Q: The target is an archease domain-containing protein from Euryarchaeota: MIANKFDYFEVPADIGVRVWGNSINEIFMNAALAVTNLMINPKYIEKKILKEIEIIGNDLSSLLVNWITEILVIRDSEEILFSSFEIEISRDQKSLNAKAWGNYIKGIPLEMDIKAITYSMFKFEEINENNFYLQFVLDI

The starting nanobody, numbered sequentially along its chain, is: QLQLVESGGGLVQAGGSLRLSCTASGSTKTAGWFRQGPGKEREFVAVIFLSSGKAYYVDSVKGRFTISRDNAKNTLYLQMNSLKSEDTAVYYCAANTSPSPPLQYWGKGTRVTVSS

A model of the two together, with the target as the first chain:
């Protein structure tokens, strides 16, 4: 079967996310899209605001946690969510630079509150050449 | 072991509705619908969790599609309303019997064609 971009799995009290992609850049983009999709239909997010985001981590898992955490921080501090991303992860997997397009969500009720991303059930696999898998759990 | 059989696909005019069914040979935990459009990769459509009963959808079908299940009949449903030409795809039912791993069991699919 051809790989999905993402889907969800049940974790008691929380929610699991599975992500597929052809590159590490793509799975980080698809992870952000999967998280956003839980909170709001992206069709309500016009691409009117560009944010340039730099994330530092120690390894791939901390990079992912810091990336998704920053999306949640911007949601809380600026009331902005994003519907489109361009992501470049450094070769050593310790930094991520993103361009994110979105808009203010003021006055739009969210479908779900996401408190945090966790390290629980984190998994990263290269399934085969240009076929990557990522999974993680969101605290809700 | 677990077998999944989809039905209910067909040809429908844009704006119309279809209900897909998926019958499982046994009990499932997580069950969902996926689709593959012409020349496209397979994509997630909807999932429903056994314990919570909560359902989640890909953005393009929110407000138009509803997933549900009848546990007594081991049957999963997808009600598809306000169909668009971009909904044209082979629709696959998928499930597992364990909460942790990727969805292990897949049906052979049922074709939905939405004409303008």
């Amino acid at each position: 079967m051809i790989a999905n971009k993402f889907d969800y799995f049940e974790v008691p009290a929380d929610i699991g996310v599975r992500v597929w992609g052809n590159s590490i850049n793509e799975i980080f983009m698809n992870a952000a899209l999967a998280v956003t999709n839980l909170m709001i239909n992206p069709k309500y997010i016009e691409k009117k605001i560009l944010k340039e985001i730099e994330i530092i981590g120690n390894d791939l898992s901390s990079l992912l946690v810091n990336w998704i955490t920053e999306i949640l921080v911007i949601r809380d501090s600026e009331e902005i969510l994003f519907s489109s991303f361009e992501i470049e992860i450094s070769r050593d997997q310790k930094s991520l630079n993103a361009k994110a397009w979105g808009n203010y969500i003021k006055g739009i009720p969210l479908e779900m509150d996401i408190k945090a991303i966790t390290y629980s059930m984190f998994k990263f696999e290269e399934i085969n050449e240009n076929n990557f898998y990522l999974q993680f759990v969101l605290d809700i | 072991q677990l077998q999944l059989v989809e039905s209910g696909g067909g040809l429908v005019q844009a704006g119309g509705s279809l209900r897909l069914s998926c019958t499982a040979s046994g009990s499932t935990k997580t069950a969902g619908w996926f689709r593959q459009g012409p020349g496209k990769e397979r994509e997630f459509v909807a999932v429903i969790f056994l314990s919570s009963g909560k359902a989640y959808y890909v953005d393009s079908v929110k407000g138009r599609f509803t997933i549900s299940r009848d546990n007594a009949k081991n049957t999963l449903y997808l009600q598809m309303n306000s169909l668009k030409s971009e909904d044209t795809a082979v629709y696959y039912c998928a499930a597992n019997t364990s909460p942790s791993p990727p969805l292990q069991y897949w049906g052979k699919g049922t074709r939905v064609t939405v004409s303008s």

A: All structures and effects here are computed rather than measured, and real binding may differ.

Q: In the binder's CDR2 loop, L50 and S52 make backbone hydrogen bonds to target E10, and S52 adds a side-chain bond. What does L50->F/S52->N do to complex formation?

A: It is predicted to be favoured, and this variant becomes the current lead. F50 keeps the backbone bond, while N52 only grazes E10. Binder T30 and S51 gain hydrogen bonds to E10, and contacts with target M1 and I2 disappear. The rearranged bonding may explain the gain, but neither replacement can be credited alone.

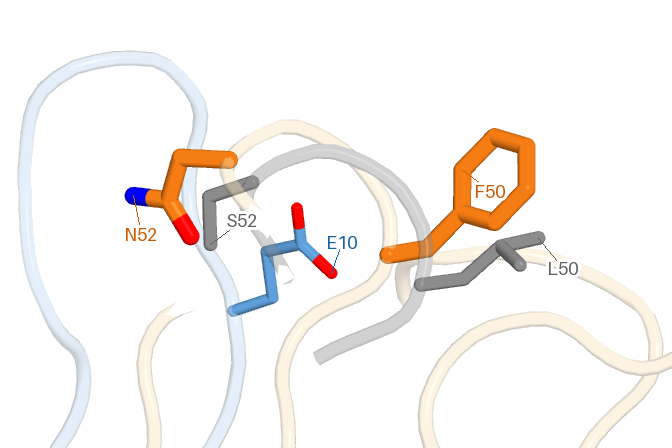
L50->F/S52->N beside target E10, with old side chains gray, new ones orange and the target blue. Each close-up shows one of several predicted models, with close polar atoms joined by dashes; only those that persist from model to model count as bonds in the text.

Q: Binder F49, in CDR2, packs against target Y8, F9, E10 and I15. Is F49->Y neutral for binding?

A: No, it is predicted to be strongly detrimental, and no reliable complex emerges. Tyrosine adds only a hydroxyl, which suggests that this largely hydrophobic patch has no room or bonding partner for it.

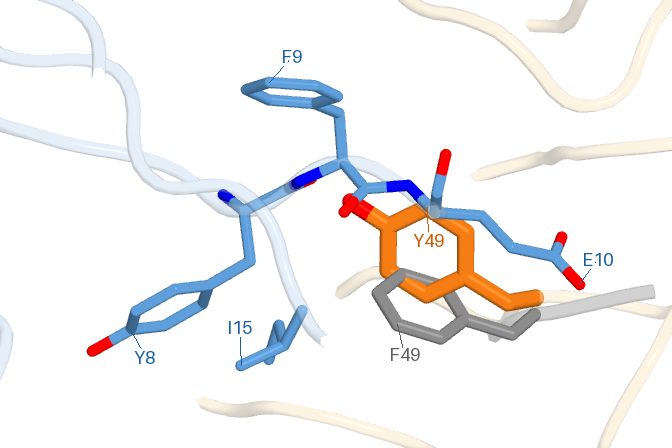
F49->Y overlaid on the earlier pose, with target Y8, F9, E10 and I15.

Q: Binder T30, in CDR1, hydrogen-bonds to target E10, beside the patch F49 covers. Does T30->Y/F49->N make a better binder?

A: No, a far worse one by prediction, with no dependable placement. Losing the phenyl ring is a plausible cause, though the bulky Y30 may contribute.

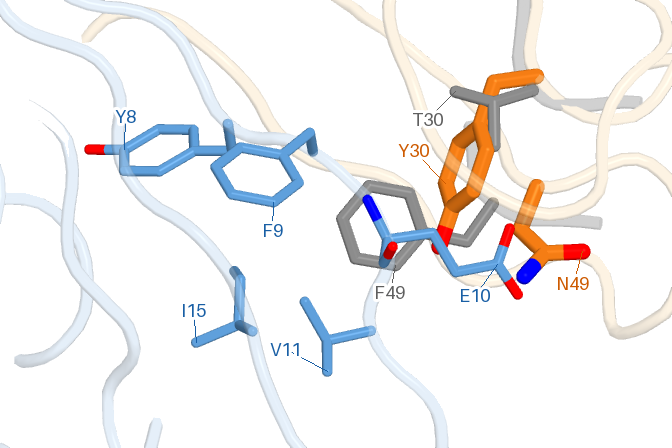
T30->Y/F49->N overlaid on the earlier pose, with target Y8, F9, E10, V11 and I15.

Q: Binder V47, on the strand entering CDR2, just brushes target Y8. How does V47->Y affect complex formation?

A: It is predicted to be heavily disfavoured, leaving the binding mode unresolved. A light contact need not mean spare room, and tyrosine may crowd the packing around Y8.

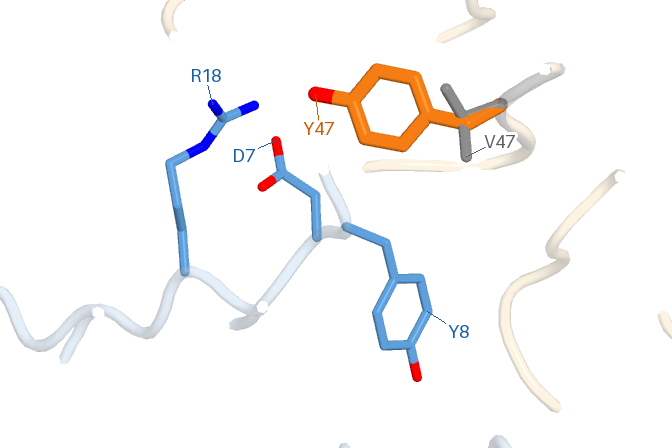
V47->Y overlaid on the earlier pose, with target D7, Y8 and R18.

Q: Binder Y56, on the strand leaving CDR2, rests against target Y8, I15, L38 and M112, sharing Y8 and I15 with F49. Is F49->M/Y56->I a neutral change?

A: No, it is expected to be very damaging, and no convincing pose remains. Both new residues are hydrophobic but may lack the broad faces these rings offer. Their separate effects are unknown.

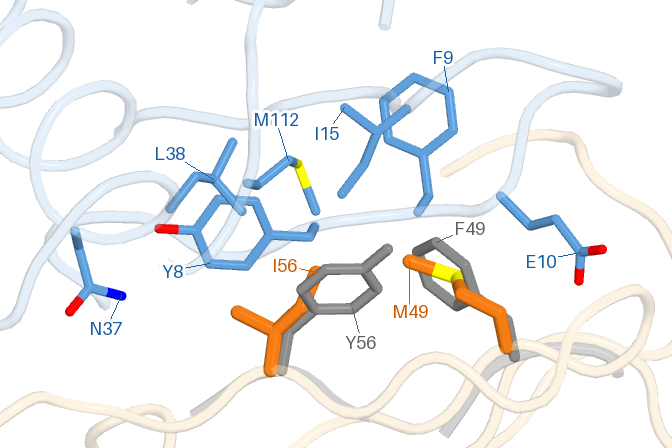
F49->M/Y56->I among target residues including Y8, I15, L38 and M112.

Q: Does F49->L, replacing the ring against target Y8, F9, E10 and I15, improve the binder?

A: No, predicted binding is much worse, with no trustworthy arrangement. Hydrophobicity alone seems insufficient: branched leucine probably cannot match a flat ring's fit beside the target's aromatic residues.

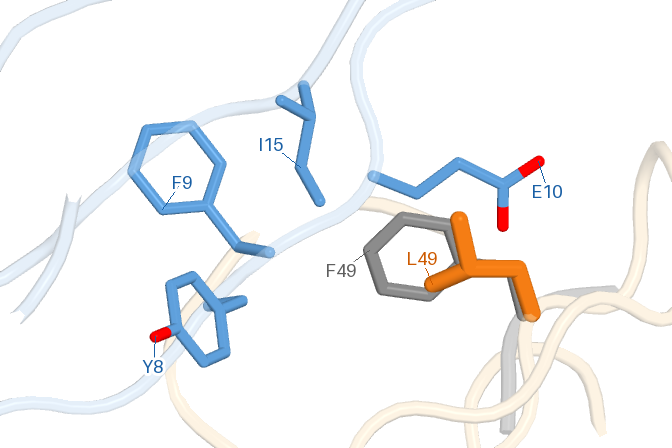
F49->L with target Y8, F9, E10 and I15.

Q: Among binder F49's contacts, target E10 is acidic. What is the outlook for complex formation with F49->R?

A: It is predicted to be strongly disfavoured, and the binder finds no clear position. Any attraction to E10 is probably outweighed by the cost of placing a charge against Y8 and I15.

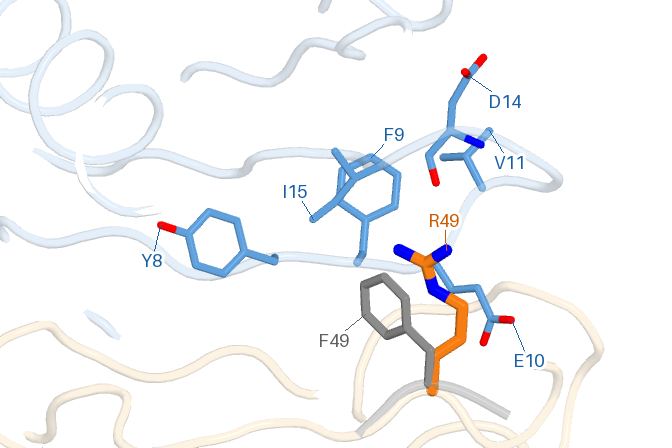
F49->R overlaid on the earlier pose, with target residues including Y8, E10, D14 and I15.

Q: Is F49->N neutral on its own, at that contact with target Y8, F9, E10 and I15?

A: No, it is computed to be highly detrimental, again without a reliable complex. The replacement is therefore damaging even without T30->Y, probably because a small polar amide covers the patch poorly.

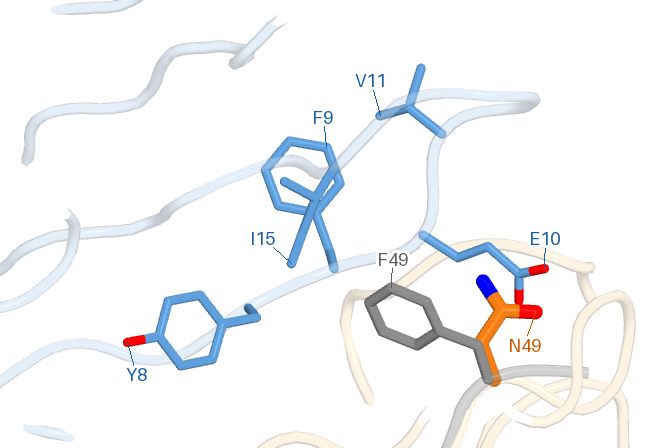
F49->N overlaid on the earlier pose, with target Y8, F9, E10, V11 and I15.

Q: Binder P102, in CDR3, scarcely reaches target R18, while F49 covers the Y8 patch. Does F49->V/P102->L give a better binder?

A: No, a much worse one is predicted, with its placement uncertain. Valine is probably too short to stand in for the ring. The effect of L102 cannot be separated out.

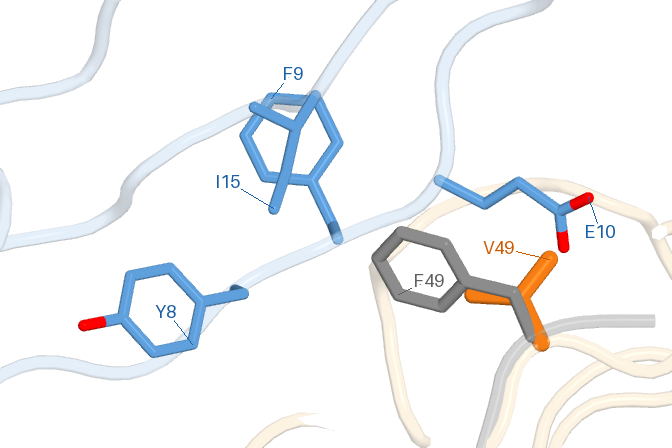
F49->V overlaid on the earlier pose, with target Y8, F9, E10 and I15.

Q: Binder S51 bonds to target E10 through backbone and side chain, and Y56 touches target Y8, I15, L38 and M112. How does complex formation fare with S51->A/Y56->V?

A: It is predicted to be disfavoured. A51 keeps only the backbone bond, and binder T30 loses its bond to E10. V56 reaches Y8 and L38 but no longer I15 or M112. Binder K54 and K62 gain packing on target M112 and E111, respectively, apparently too little to compensate. Either replacement could be responsible.

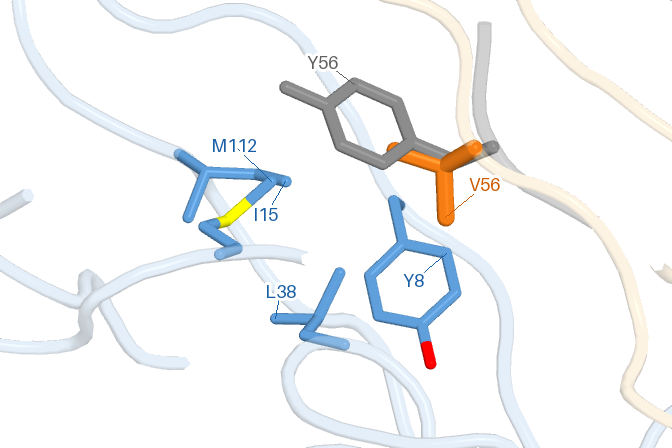
Y56->V with target Y8, I15, L38 and M112.

Q: Binder F50 makes a backbone bond to target E10, next to F49 on the Y8 patch. Is F49->Y/F50->Y neutral?

A: No, the predicted loss is large, and no credible pose results. F49->Y alone behaves similarly, so this says little about tyrosine at position 50.

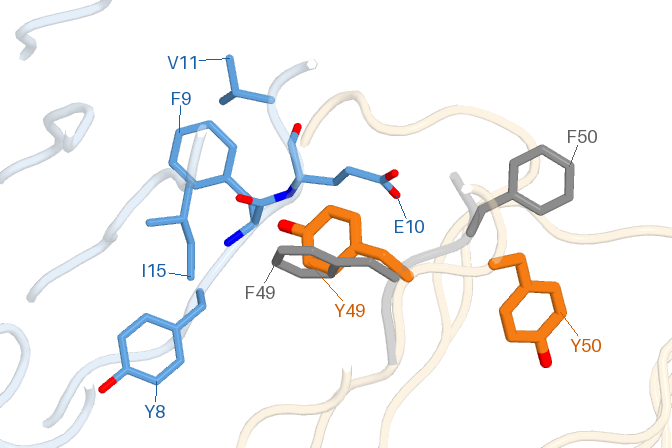
F49->Y/F50->Y overlaid on the earlier pose, with target Y8, F9, E10, V11 and I15.

Q: F49->W/Y56->R replaces the binder rings that share target Y8 and I15. Is the binder better for it?

A: No, it is modelled as far worse, with no settled binding mode. Tryptophan may be too large, and arginine brings charge to a mostly nonpolar surface. Either or both could matter.

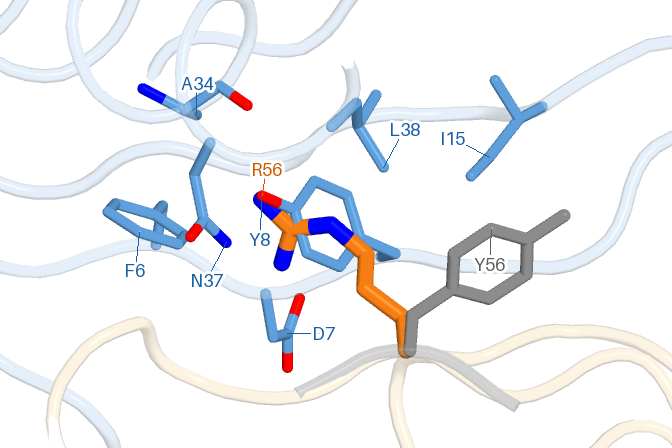
Y56->R overlaid on the earlier pose, with target residues including Y8, I15, N37 and L38.

Q: With binder F49 on the Y8 patch and S51 bonded to target E10, what does F49->H/S51->E do to complex formation?

A: It is predicted to be greatly disfavoured, and the interface is unresolved. Histidine is smaller and more polar than phenylalanine, and glutamate may repel E10, but their contributions cannot be told apart.

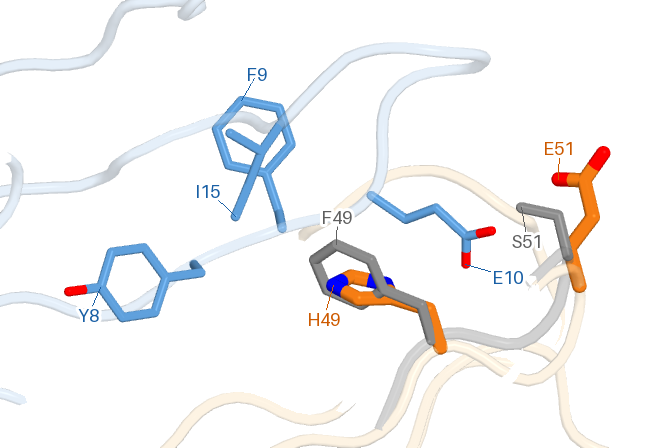
F49->H/S51->E overlaid on the earlier pose, with target Y8, F9, E10 and I15.

Q: Binder F50 and S51 both hold target E10 through backbone bonds, with S51 adding its hydroxyl. Is F50->N/S51->K neutral for binding?

A: No, it is predicted to be detrimental. The backbone bonds survive, but the hydroxyl bond goes, and K51 forms no salt bridge in its place. A short donor may suit E10 better than a long cation, although N50 could share the blame.

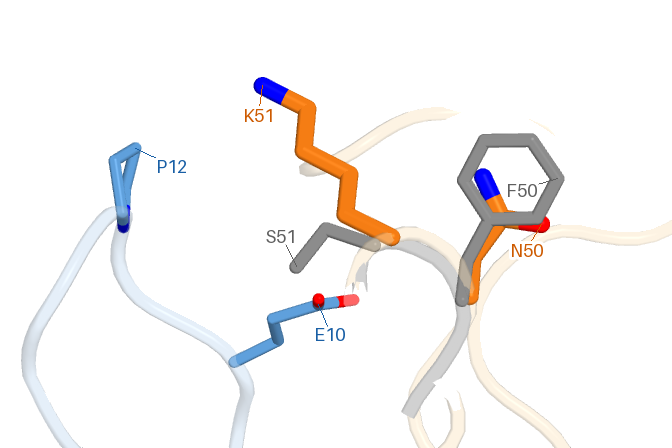
F50->N/S51->K with target E10 and P12.

Q: Does P102->D, where the binder's CDR3 only skims target R18, make a better binder?

A: Yes, by prediction it does, and this variant becomes the current lead. D102 forms a salt bridge with R18. As the sole replacement it earns the credit, most likely through that charge pairing.

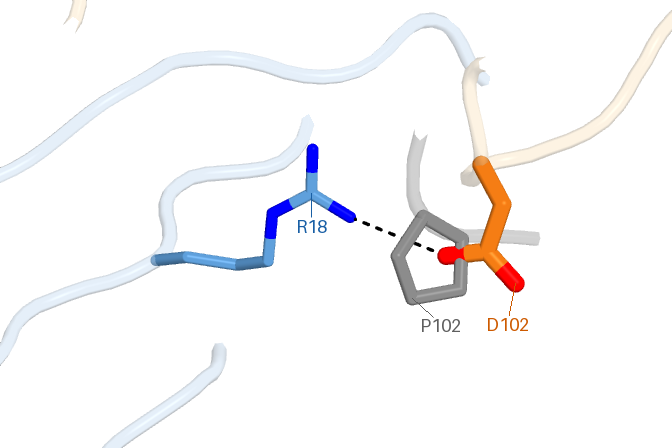
P102->D with target R18.

Q: Binder T30 hydrogen-bonds to target E10, while S98 in CDR3 has no consistent target contact. What is expected of T30->N/S98->D?

A: Complex formation is predicted to be favoured, so both replacements join the current lead. N30 only brushes E10, D98 has no lasting contact, and binder K62 gains packing against target E111. These contacts do not clearly explain the improvement or show which replacement matters.

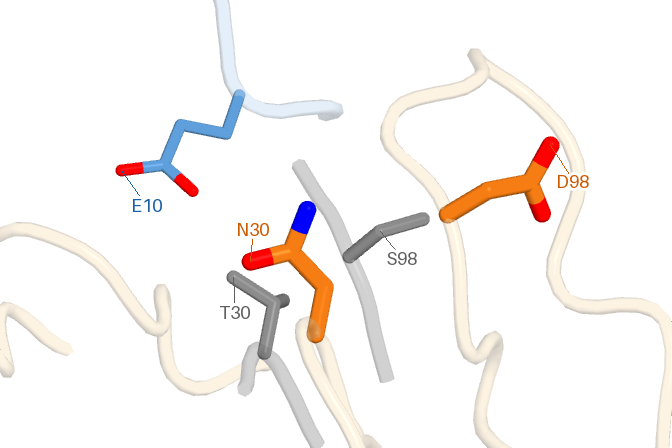
T30->N/S98->D with target E10.

Q: In the current lead, S51 bonds to target E10, and Y56 lies against target Y8, I15 and L38. Is S51->K/Y56->F neutral?

A: No, it is predicted to be severely detrimental, with no dependable pose. Both variants containing K51 fare worse, which casts suspicion on it, but neither isolates it. The missing Y56 hydroxyl may matter too.

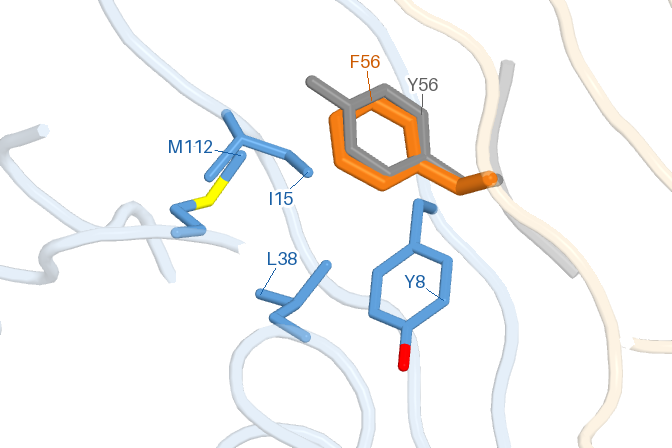
Y56->F with target Y8, I15, L38 and M112.

Q: Does F49->W/S51->Y, replacing the ring on the Y8 patch and the serine bonded to target E10, improve the binder?

A: No, predicted binding is far worse, and no reliable arrangement appears. Enlarging both residues may crowd the loop where it meets the target.

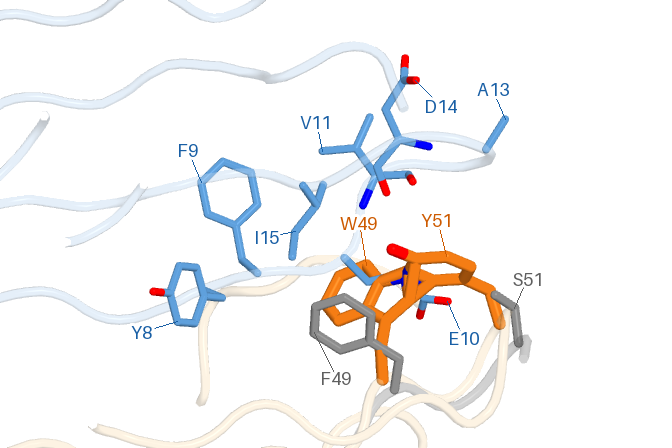
F49->W/S51->Y overlaid on the earlier pose, with target residues including Y8, F9, E10 and I15.

Q: Which design comes out best overall?

A: The one carrying T30->N/L50->F/S52->N/S98->D/P102->D, which has a confidently modelled interface and is predicted to bind far better than the start. Its sequence is: QLQLVESGGGLVQAGGSLRLSCTASGSTKNAGWFRQGPGKEREFVAVIFFSNGKAYYVDSVKGRFTISRDNAKNTLYLQMNSLKSEDTAVYYCAANTDPSPDLQYWGKGTRVTVSS

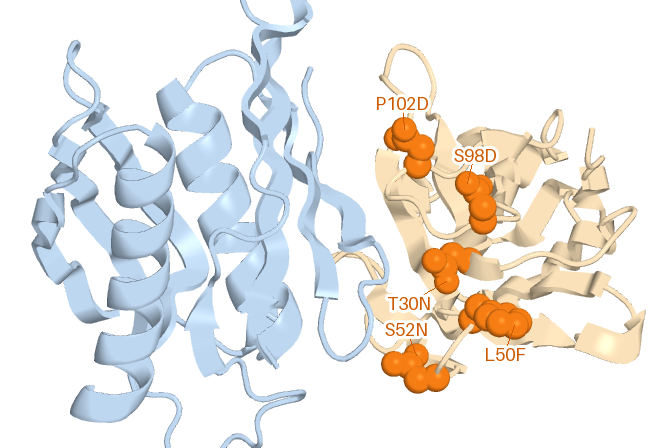
The whole final complex, with the target pale blue, the binder pale orange and side chains that differ from the start as orange spheres.

Q: What does this target want from a binder?

A: Above all, the predictions favour phenylalanine at binder position 49, against target Y8, F9, E10 and I15. They also favour an acidic residue at 102, opposite target R18. On evidence from paired replacements, they prefer tyrosine at 56, over target Y8, I15 and L38, and a small hydroxyl-bearing serine at 51, which joins the backbone bonds at 50 and 51 in holding target E10. F50 with N52, and N30 with D98, are supported only as pairs.

The rest of the modelled interface is never varied. Binder F44 meets target D7 and Y8, binder D59 meets target P42, and binder P101 meets target F9 and Q135. Binder Y57 and K62 hydrogen-bond to target N37, and K62 also forms a salt bridge with target E111.

The predictions argue against replacing F49, even with tyrosine or leucine, against a bulky ring at 47, and against changing S51 and Y56 together.